Editing an antibody Fv against a CBS domain-containing protein

The target is a CBS domain-containing protein from the Terrabacteria group: MLTVADIMTPNVTTIASGATVAEAIDLMQQRQIRALLVEHRSQDMPFGMVTERDIVYTVVARGHNPEKVLVQDIMRQPCISLAPHLTIQEASQVLSDTSMQRAPVVQDGRLLGVISVTDIFMRGISEPALSH

The starting Fv, numbered sequentially along each chain (H: heavy, L: light, target residues unprefixed): VH: EVQLQQSGPDLVKPGASVKISCKTSGYTSNVYYMHWVKQSHGKSLEWIGGIFVIDGTASYNQKFKDKATMTVDKSSSTGYMELRSLTSEDSAVYYCTRTFIKGGYIFAMAYWGQGTLVTVSS VL: DIQMTQTTSSLSASLGDRVTITCSASQGINKYLNWYQQKPDGTVKLLIYYADNLQSGVPSRFSGSGSGTDYSLTISNLEPEDIATYYCQQYDSSSFTFGGGTKLEIK

Structure prediction before any mutation:
């Protein structure tokens, strides 16, 4: 069976929680990515997540100045992390039950990547005959 | 509806270990954290740790890292917490809980067991 | 750890009163806060999640509010079954902490 480790996106772009939304927008546009993983101040704080949709809905739609809004003010937290050994079916259950489109992949406190609904759709369902 | 049933009270000697069980029933998925919470007599609630049932990944309050070990058995829908090297300070009621998780903002202990009294006699 | 402070440890009120229980965090917690009720028999249930959302099955006389470091639980019309101890709990950090509790008694 395919696992989270087999199909995840391993190159995770992160941003500090104290960065501005303007900086987040610039980074996302420069890297051509639709989400950033947000690091908190210390290791005992959970990861956060901010997406292009979050920015559009919470900042742009409300007429707020992105230079005056911090990532920590709009980020989603806590991000439920997934172990790399989970099957694609199990990972899909987590995303569905928590209403999340993506999650960080973590092993022993180390960030390994991000898995998304897009990753599962594009890479996780191409080999159904291998399940039995 | 989700229900959590804990094992009965334990009277134990200093230096021993105890293992508390927490059985989940009702129509549920494996996508939740089981948390353990301590309450000493007349005191506040104290988070011990939590285990993500679907993958068995556990995290602990640093204070309890050397005291408690959490495990789950998905086939029986039962979680366990073992407390070791017991002292009188470990005498308390211990609760198991199950989280409600939604949307990246919601993480709450929505369901609670009835509690298990552990008494460490000198 | 983020410390959660409920400065009022015990509160007496009359039936029908509006009661407010407060909770302060040692740092901003961005509404990552829940409220729990513990009855005298030890039964615990969730009342409010994410600072101001009412849990299913909880009477509408309960409400939550707050932001930053300061949060409140309000009971708009005190009833006899509301005799309990009320705890706030933060989940902004991975090391969850509870307030010391506020015991509510009926005069």
């Amino acid at each position: 069976m395919l696992t989270v480790a087999d199909i995840m996106t391993p190159n995770v772009t992160t941003i500090a929680s104290g960065a501005t939304v303007a900086e987040a927008i610039d980074l996302m546009q420069q890297r051509q990515i639709r989400a950033l993983l947000v690091e908190h101040r210390s290791q005992d704080m959970p990861f956060g997540m901010v997406t292009e949709r979050d920015i559009v809905y919470t900042v742009v739609a409300r007429g707020h100045n992105p230079e005056k809004v911090l990532v920590q003010d709009i980020m989603r937290q806590p991000c439920i992390s997934l172990a790399p050994h989970l099957t694609i079916q199990e990972a899909s259950q987590v995303l569905s039950d928590t209403s999340m489109q993506r999650a960080p992949v973590v092993q022993d406190g180390r960030l390994l990547g991000v898995i998304s609904v897009t990753d599962i759709f594009m890479r996780g369902i191409s080999e159904p005959a291998l399940s039995h | 509806e989700v229900q959590l049933q804990q094992s009965g009270p334990d009277l134990v000697k200093p230096g021993a270990s105890v293992k508390i069980s927490c059985k989940t029933s009702g129509y549920t998925s494996n996508v939740y954290y089981m948390h353990w919470v301590k309450q000493s007599h007349g005191k506040s609630l104290e988070w011990i740790g939590g285990i993500f049932v679907i993958d068995g990944t556990a995290s602990y309050n640093q204070k309890f890292k050397d005291k408690a070990t959490m495990t789950v058995d998905k086939s029986s829908s039962t979680g366990y917490m073992e407390l070791r090297s017991l002292t009188s300070e470990d005498s308390a009621v211990y609760y198991c809980t199950r989280t409600f998780i939604k949307g990246g903002y919601i993480f709450a202990m929505a369901y609670w067991g009835q509690g298990t009294l552990v008494t460490v006699s000198s | 750890d983020i410390q959660m402070t409920q400065t009022t440890s015990s509160l007496s009120a009359s039936l029908g009163d509006r009661v407010t229980i407060t909770c302060s965090a040692s740092q901003g917690i961005n509404k990552y806060l829940n409220w729990y009720q513990q009855k005298p028999d030890g039964t615990v249930k969730l009342l409010i999640y994410y600072a101001d959302n009412l849990q299913s099955g909880v009477p509408s006389r309960f409400s939550g509010s707050g932001s930053g470091t300061d949060y409140s639980l309000t009971i708009s019309n005190l009833e006899p079954e509301d005799i309990a101890t009320y705890y706030c709990q933060q989940y902004d950090s991975s090391s969850f902490t509870f307030g010391g509790g506020t015991k509510l008694e009926i005069k």

All structures and binding changes here are computed, not measured, and reflect how a structure prediction model scores each variant's interface.

The first variant is H:D55S/L:D92Y. H:D55, in CDR-H2, rests against target A83 and L86, while L:D92, in CDR-L3, hydrogen-bonds to Q77. The pair is predicted to stabilize the complex and becomes the parent sequence. The serine keeps L86 and adds a backbone hydrogen bond to H85. The tyrosine retains the backbone bond to Q77, covers M45 and hydrogen-bonds to R41. Neutral residues may suit these partly greasy spots better than carboxylates.

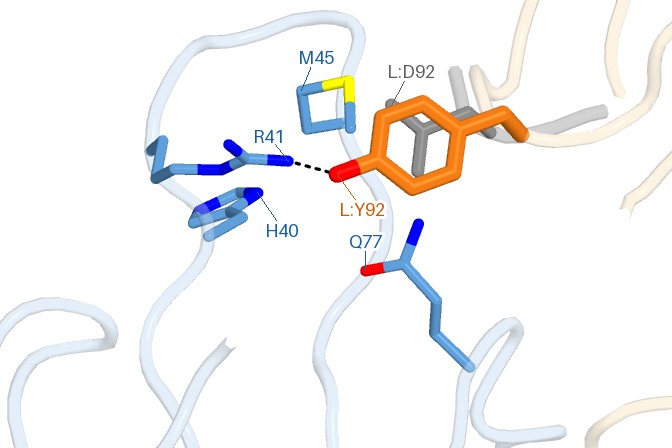
L:D92Y near target H40, R41, M45 and Q77, with the old side chain gray, the new one orange and the target blue. Dashes in these pictures mark polar contacts in a single prediction; the text counts only contacts that most of the models share.

In H:Y105F/H:M109F/L:Y32R, CDR-H3's H:Y105 only grazes Q77, H:M109 has no lasting target contact, and CDR-L1's L:Y32 lies against Q77 and bonds to its backbone. This ranks better, and all three edits carry forward. H:F105 settles against R76 and Q77, L:R32 hydrogen-bonds to Q77 and the M75 backbone, and H:F109 stays off the target. A closer fit to this target loop could explain the gain.

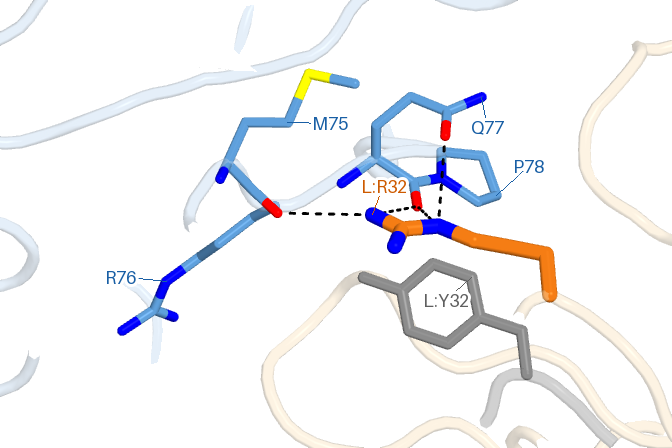
L:Y32R beside target M75, R76, Q77 and P78.

L:Q27N/L:Y91E changes a CDR-L1 glutamine away from the target and a CDR-L3 tyrosine touching P78. It is predicted to destabilize the complex greatly. Neither new residue engages the target, and H:F107 also loses P78. Proline rings pair well with aromatics, so the glutamate is the likelier culprit.

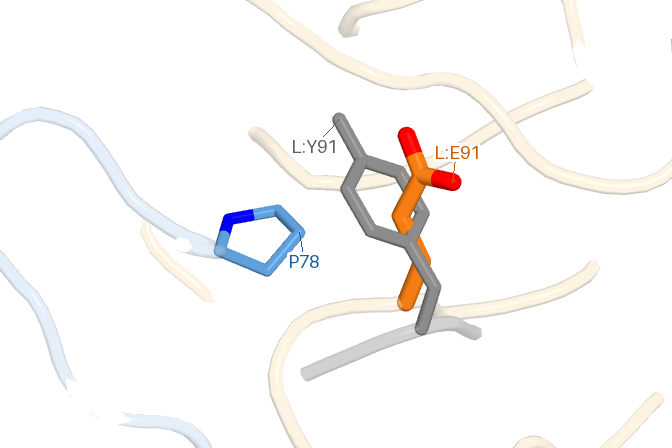
L:Y91E next to target P78.

H:F105A/L:Y92M replaces the rings lying against R76 and Q77, and against M45 and Q77, respectively. The change is predicted to be harmless, but offers no gain and is not kept. Alanine merely brushes the loop, methionine holds M45, and H:I106 picks up I80. Neither ring appears essential.

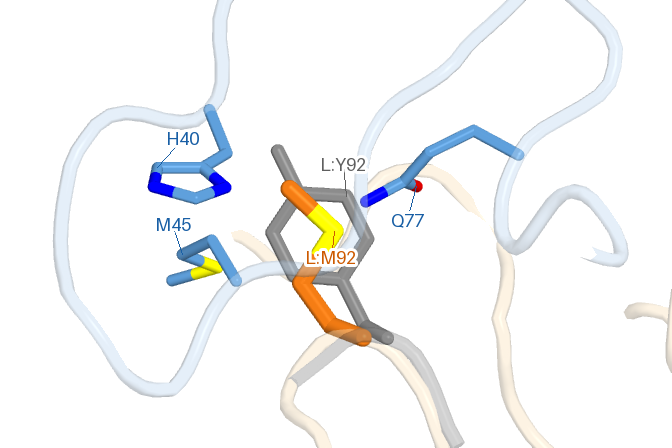
L:Y92M with target H40, M45 and Q77.

H:Y33W/H:F52Y enlarges a CDR-H1 residue touching I80 and a CDR-H2 residue touching both I80 and V94. It is far inferior by the score. Both rings still reach I80, but H:Y52 and H:I54 let go of V94, and framework H:K74 loses its salt bridge to E90. Extra bulk or a hydroxyl may fit this nonpolar patch poorly.

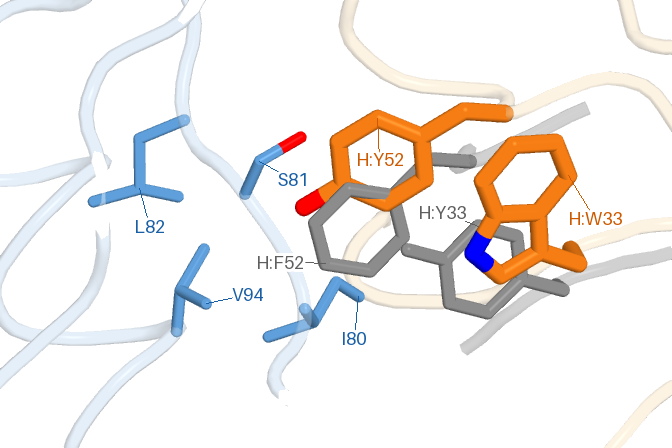
H:F52Y and H:Y33W facing target I80, S81, L82 and V94.

Next comes H:F105Y/L:Y92E/L:S94P. The two rings flank Q77, and L:S94, in CDR-L3, hydrogen-bonds to the D44 backbone. The variant ranks much worse. H:Y105 gains a bond to the I74 backbone, but glutamate gives up M45, and proline trades the D44 bonds for contact with M45 and P46. Proline's missing amide hydrogen and a new negative charge near D44 are both plausible causes.

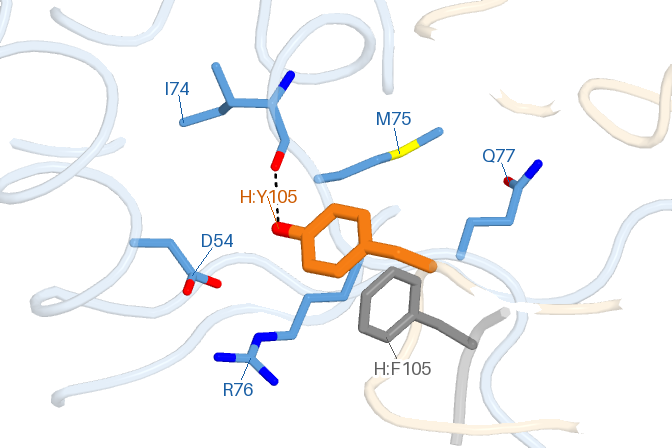
H:F105Y, with the old binder laid onto the new pose, near target I74, M75, R76 and Q77.

L:R32Y/L:Y92D restores two starting residues, replacing the arginine bonded to M75 and Q77 and the tyrosine covering M45 and Q77. The combination is predicted to be very harmful. L:D92 forms a salt bridge with R41 but leaves M45, while L:Y32 touches Q77 without hydrogen bonds. Acid at L:92 has now appeared in two poor variants, which makes it suspect, though neither isolates it.

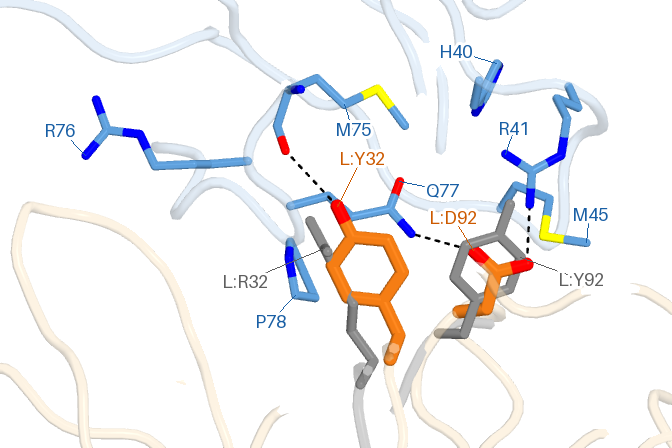
L:Y92D and L:R32Y around target R41, M45, M75 and Q77.

In H:I54F/H:G103D, the CDR-H2 isoleucine sits against helix residues E90 and V94, and the CDR-H3 glycine skims R76, T98 and M100. The result is a large predicted destabilization. H:F54 adds L86 and H:D103 makes a backbone bond to R76, yet H:V31 loses Q93, H:F52 loses V94 and H:S55 loses L86. The bigger ring may crowd its neighbors, or CDR-H3 may miss the glycine's flexibility.

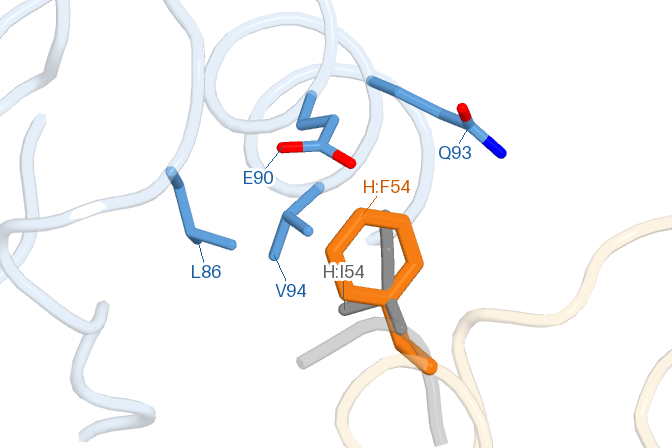
H:I54F against target L86, E90, Q93 and V94.

H:Y33F/H:I54L/L:N30I alters the tyrosine on I80, the isoleucine on E90 and V94, and a CDR-L1 asparagine bonded to the Q72 backbone. It ranks about level, so the parent sequence stays. H:F33 keeps I80, H:L54 keeps only E90, and L:I30 leans on Q72. The H:K74 salt bridge disappears here too, so losing it need not be costly.

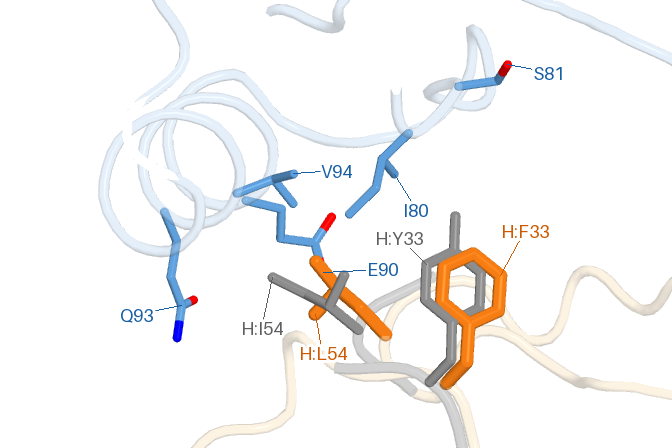
H:I54L and H:Y33F near target I80, E90, Q93 and V94.

H:F52L/H:I54H/L:N30F replaces both CDR-H2 residues touching V94, along with the asparagine bonded to Q72. By the score, it is greatly inferior. Leucine holds only I80, histidine hardly reaches the target, and L:F30 lies against Q72 and D73. Since L:30 has already tolerated a nonpolar residue, uncovering V94 seems the likelier problem.

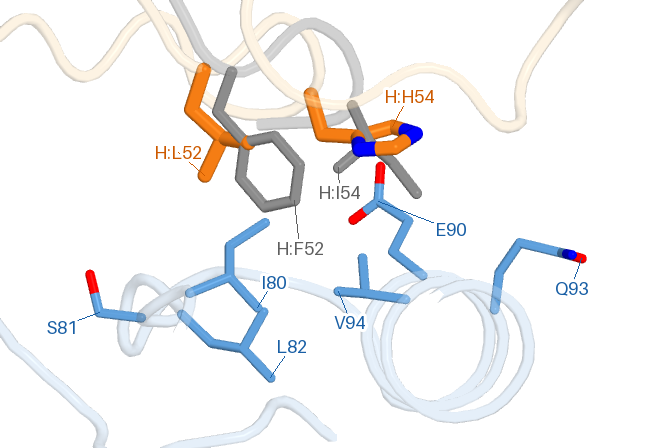
H:I54H and H:F52L opposite target I80, E90, Q93 and V94.

H:V31I/H:F107I/L:S94Y changes the CDR-H1 valine nestled against Q93, V94 and D97, the CDR-H3 ring on P78, and the serine bonded to D44. It ranks far worse. L:Y94 keeps a backbone bond to D44 and adds P46, but H:I107 scarcely meets P78, H:I31 leaves the helix and H:S29 loses its bond to D97. The valine's site may have no room for another carbon.

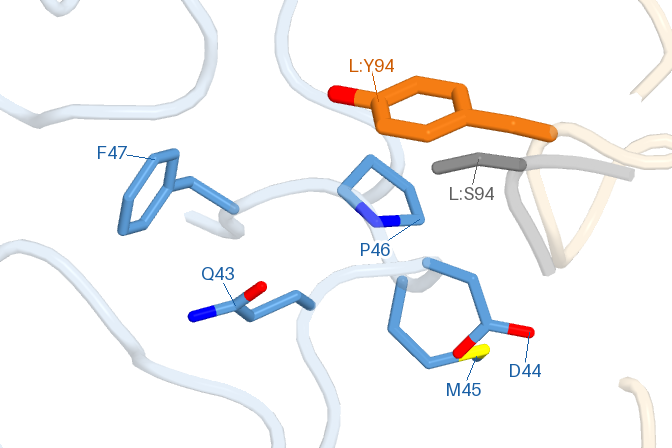
L:S94Y alongside target D44, M45 and P46.

With H:Y33F/L:Y92S/L:F96W, the old residues are the tyrosine on I80, the tyrosine on M45 and Q77, and a CDR-L3 phenylalanine off the target. Predicted stability is essentially unchanged, and the edits are dropped. H:F33 still meets I80, L:S92 keeps the backbone bond to Q77, and L:W96 makes no lasting contact. Apparently H:33 can spare its hydroxyl, and L:92 accepts a small neutral residue.

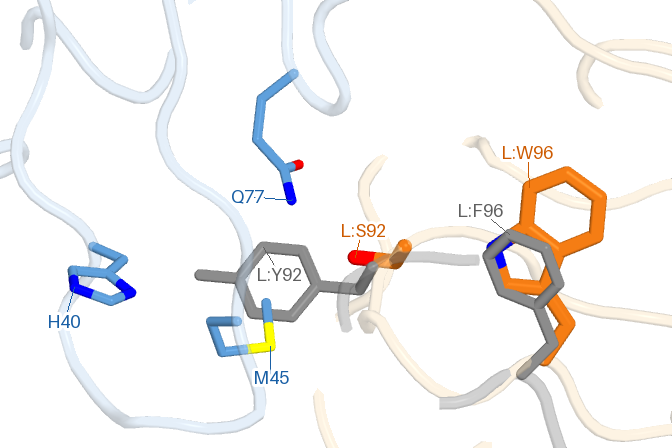
L:Y92S and L:F96W with target H40, M45 and Q77.

H:S29P/L:R32L removes the CDR-H1 serine that bonds to D97 and the arginine that bonds to M75 and Q77. This is predicted to be strongly harmful. Proline loses the target, leucine only rests against Q77, and contacts with Q93, I80 and P78 lapse elsewhere. Neither new side chain can donate a hydrogen bond, which may account for the drop.

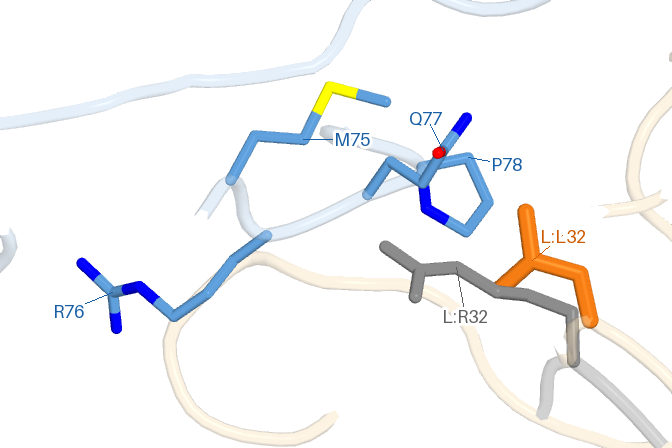
L:R32L beside target M75, R76, Q77 and P78.

H:I54S/H:S55T edits neighbors in CDR-H2, the first touching E90 and V94, the second H85 and L86. The variant is predicted to destabilize the complex severely. The pose shifts: H:S54 only brushes L86, H:T55 touches H85 without the hydrogen bond, and H:S29 and H:V31 slip from their helix contacts. An aliphatic residue at H:54 probably helps seat both loops.

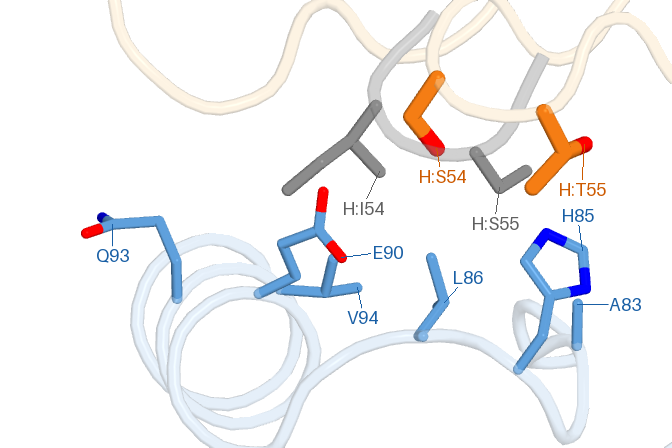
H:S55T and H:I54S near target H85, L86, E90 and V94.

In H:G103P/H:G104S/L:S93V, the first glycine skims R76, T98 and M100, the second pairs backbones with I80, and the CDR-L3 serine grazes D44 through P46. The ranking hardly moves, and the parent sequence is retained. H:P103 is off the target, H:S104 contacts I80, T98 and M100, and L:V93 meets D44, perhaps offsetting lost bonds to M75 and Q77. So the glycines look dispensable, which points the earlier H:I54F/H:G103D loss toward the ring or the charge.

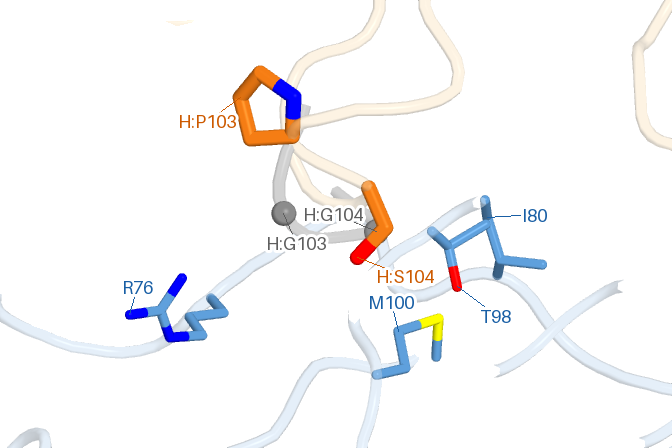
H:G104S and H:G103P by target R76, I80, T98 and M100.

L:R32Y/L:F96W swaps the arginine bonded to M75 and Q77 and the phenylalanine that sits off the target. The pair is superior by the score and is kept. L:Y32 lies against Q77 and now bonds to the backbones of both M75 and Q77. H:F105 reaches M49 and C79, and H:I54 adds Q93, although H:F52 loses I80 and H:F107 loses P78. L:W96 remains off the target, so any effect is presumably indirect. That L:R32Y can succeed strengthens the case against aspartate in L:R32Y/L:Y92D.

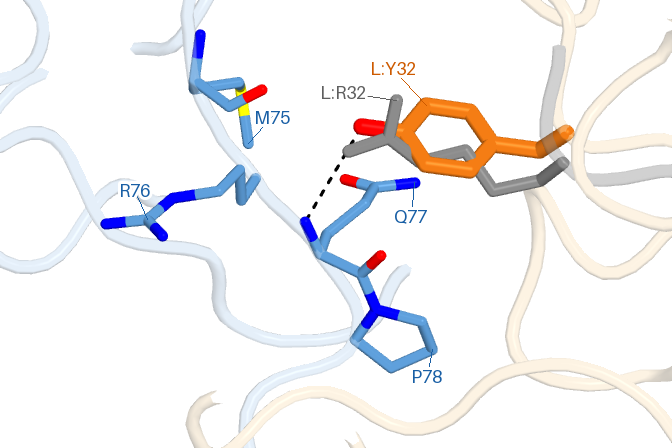
L:R32Y against target M75, R76, Q77 and P78.

This variant is the overall best, ranking far better than the start with a confidently predicted interface. It carries H:D55S/H:Y105F/H:M109F/L:D92Y/L:F96W, with L:32 back to tyrosine: VH: EVQLQQSGPDLVKPGASVKISCKTSGYTSNVYYMHWVKQSHGKSLEWIGGIFVISGTASYNQKFKDKATMTVDKSSSTGYMELRSLTSEDSAVYYCTRTFIKGGFIFAFAYWGQGTLVTVSS VL: DIQMTQTTSSLSASLGDRVTITCSASQGINKYLNWYQQKPDGTVKLLIYYADNLQSGVPSRFSGSGSGTDYSLTISNLEPEDIATYYCQQYYSSSWTFGGGTKLEIK

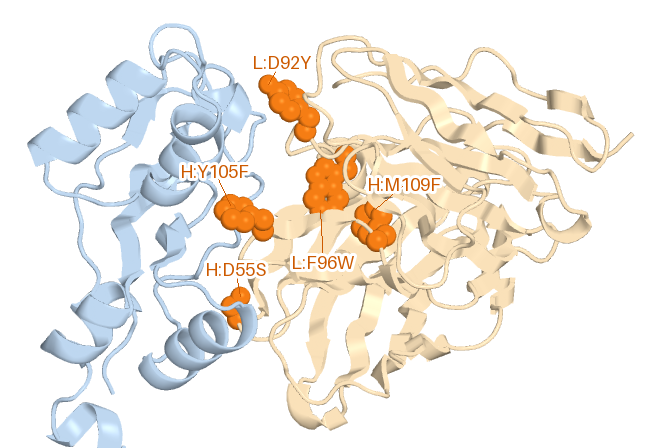
The whole final complex, with the target pale blue, the binder pale orange and side chains that differ from the start as orange spheres.

Every variant combines edits, so single-position preferences are inferences. Around target I80 and the helix from E90 to D97, the predictions favor snug nonpolar side chains: valine at H:31, tyrosine or phenylalanine at H:33, phenylalanine at H:52, and isoleucine or leucine at H:54. Serines at H:29 and H:55 bond to D97 and H85 at the edges.

Along the M75 to I80 loop, they favor backbone hydrogen bonds, a donor such as tyrosine or arginine at L:32, an aromatic at L:91 against P78, and phenylalanine at H:105, where alanine is tolerated. Near D44 and M45, they favor a neutral L:92 and serine at L:94. They argue against acids at L:91 and L:92, proline at H:29 or L:94, and extra bulk or polarity facing V94.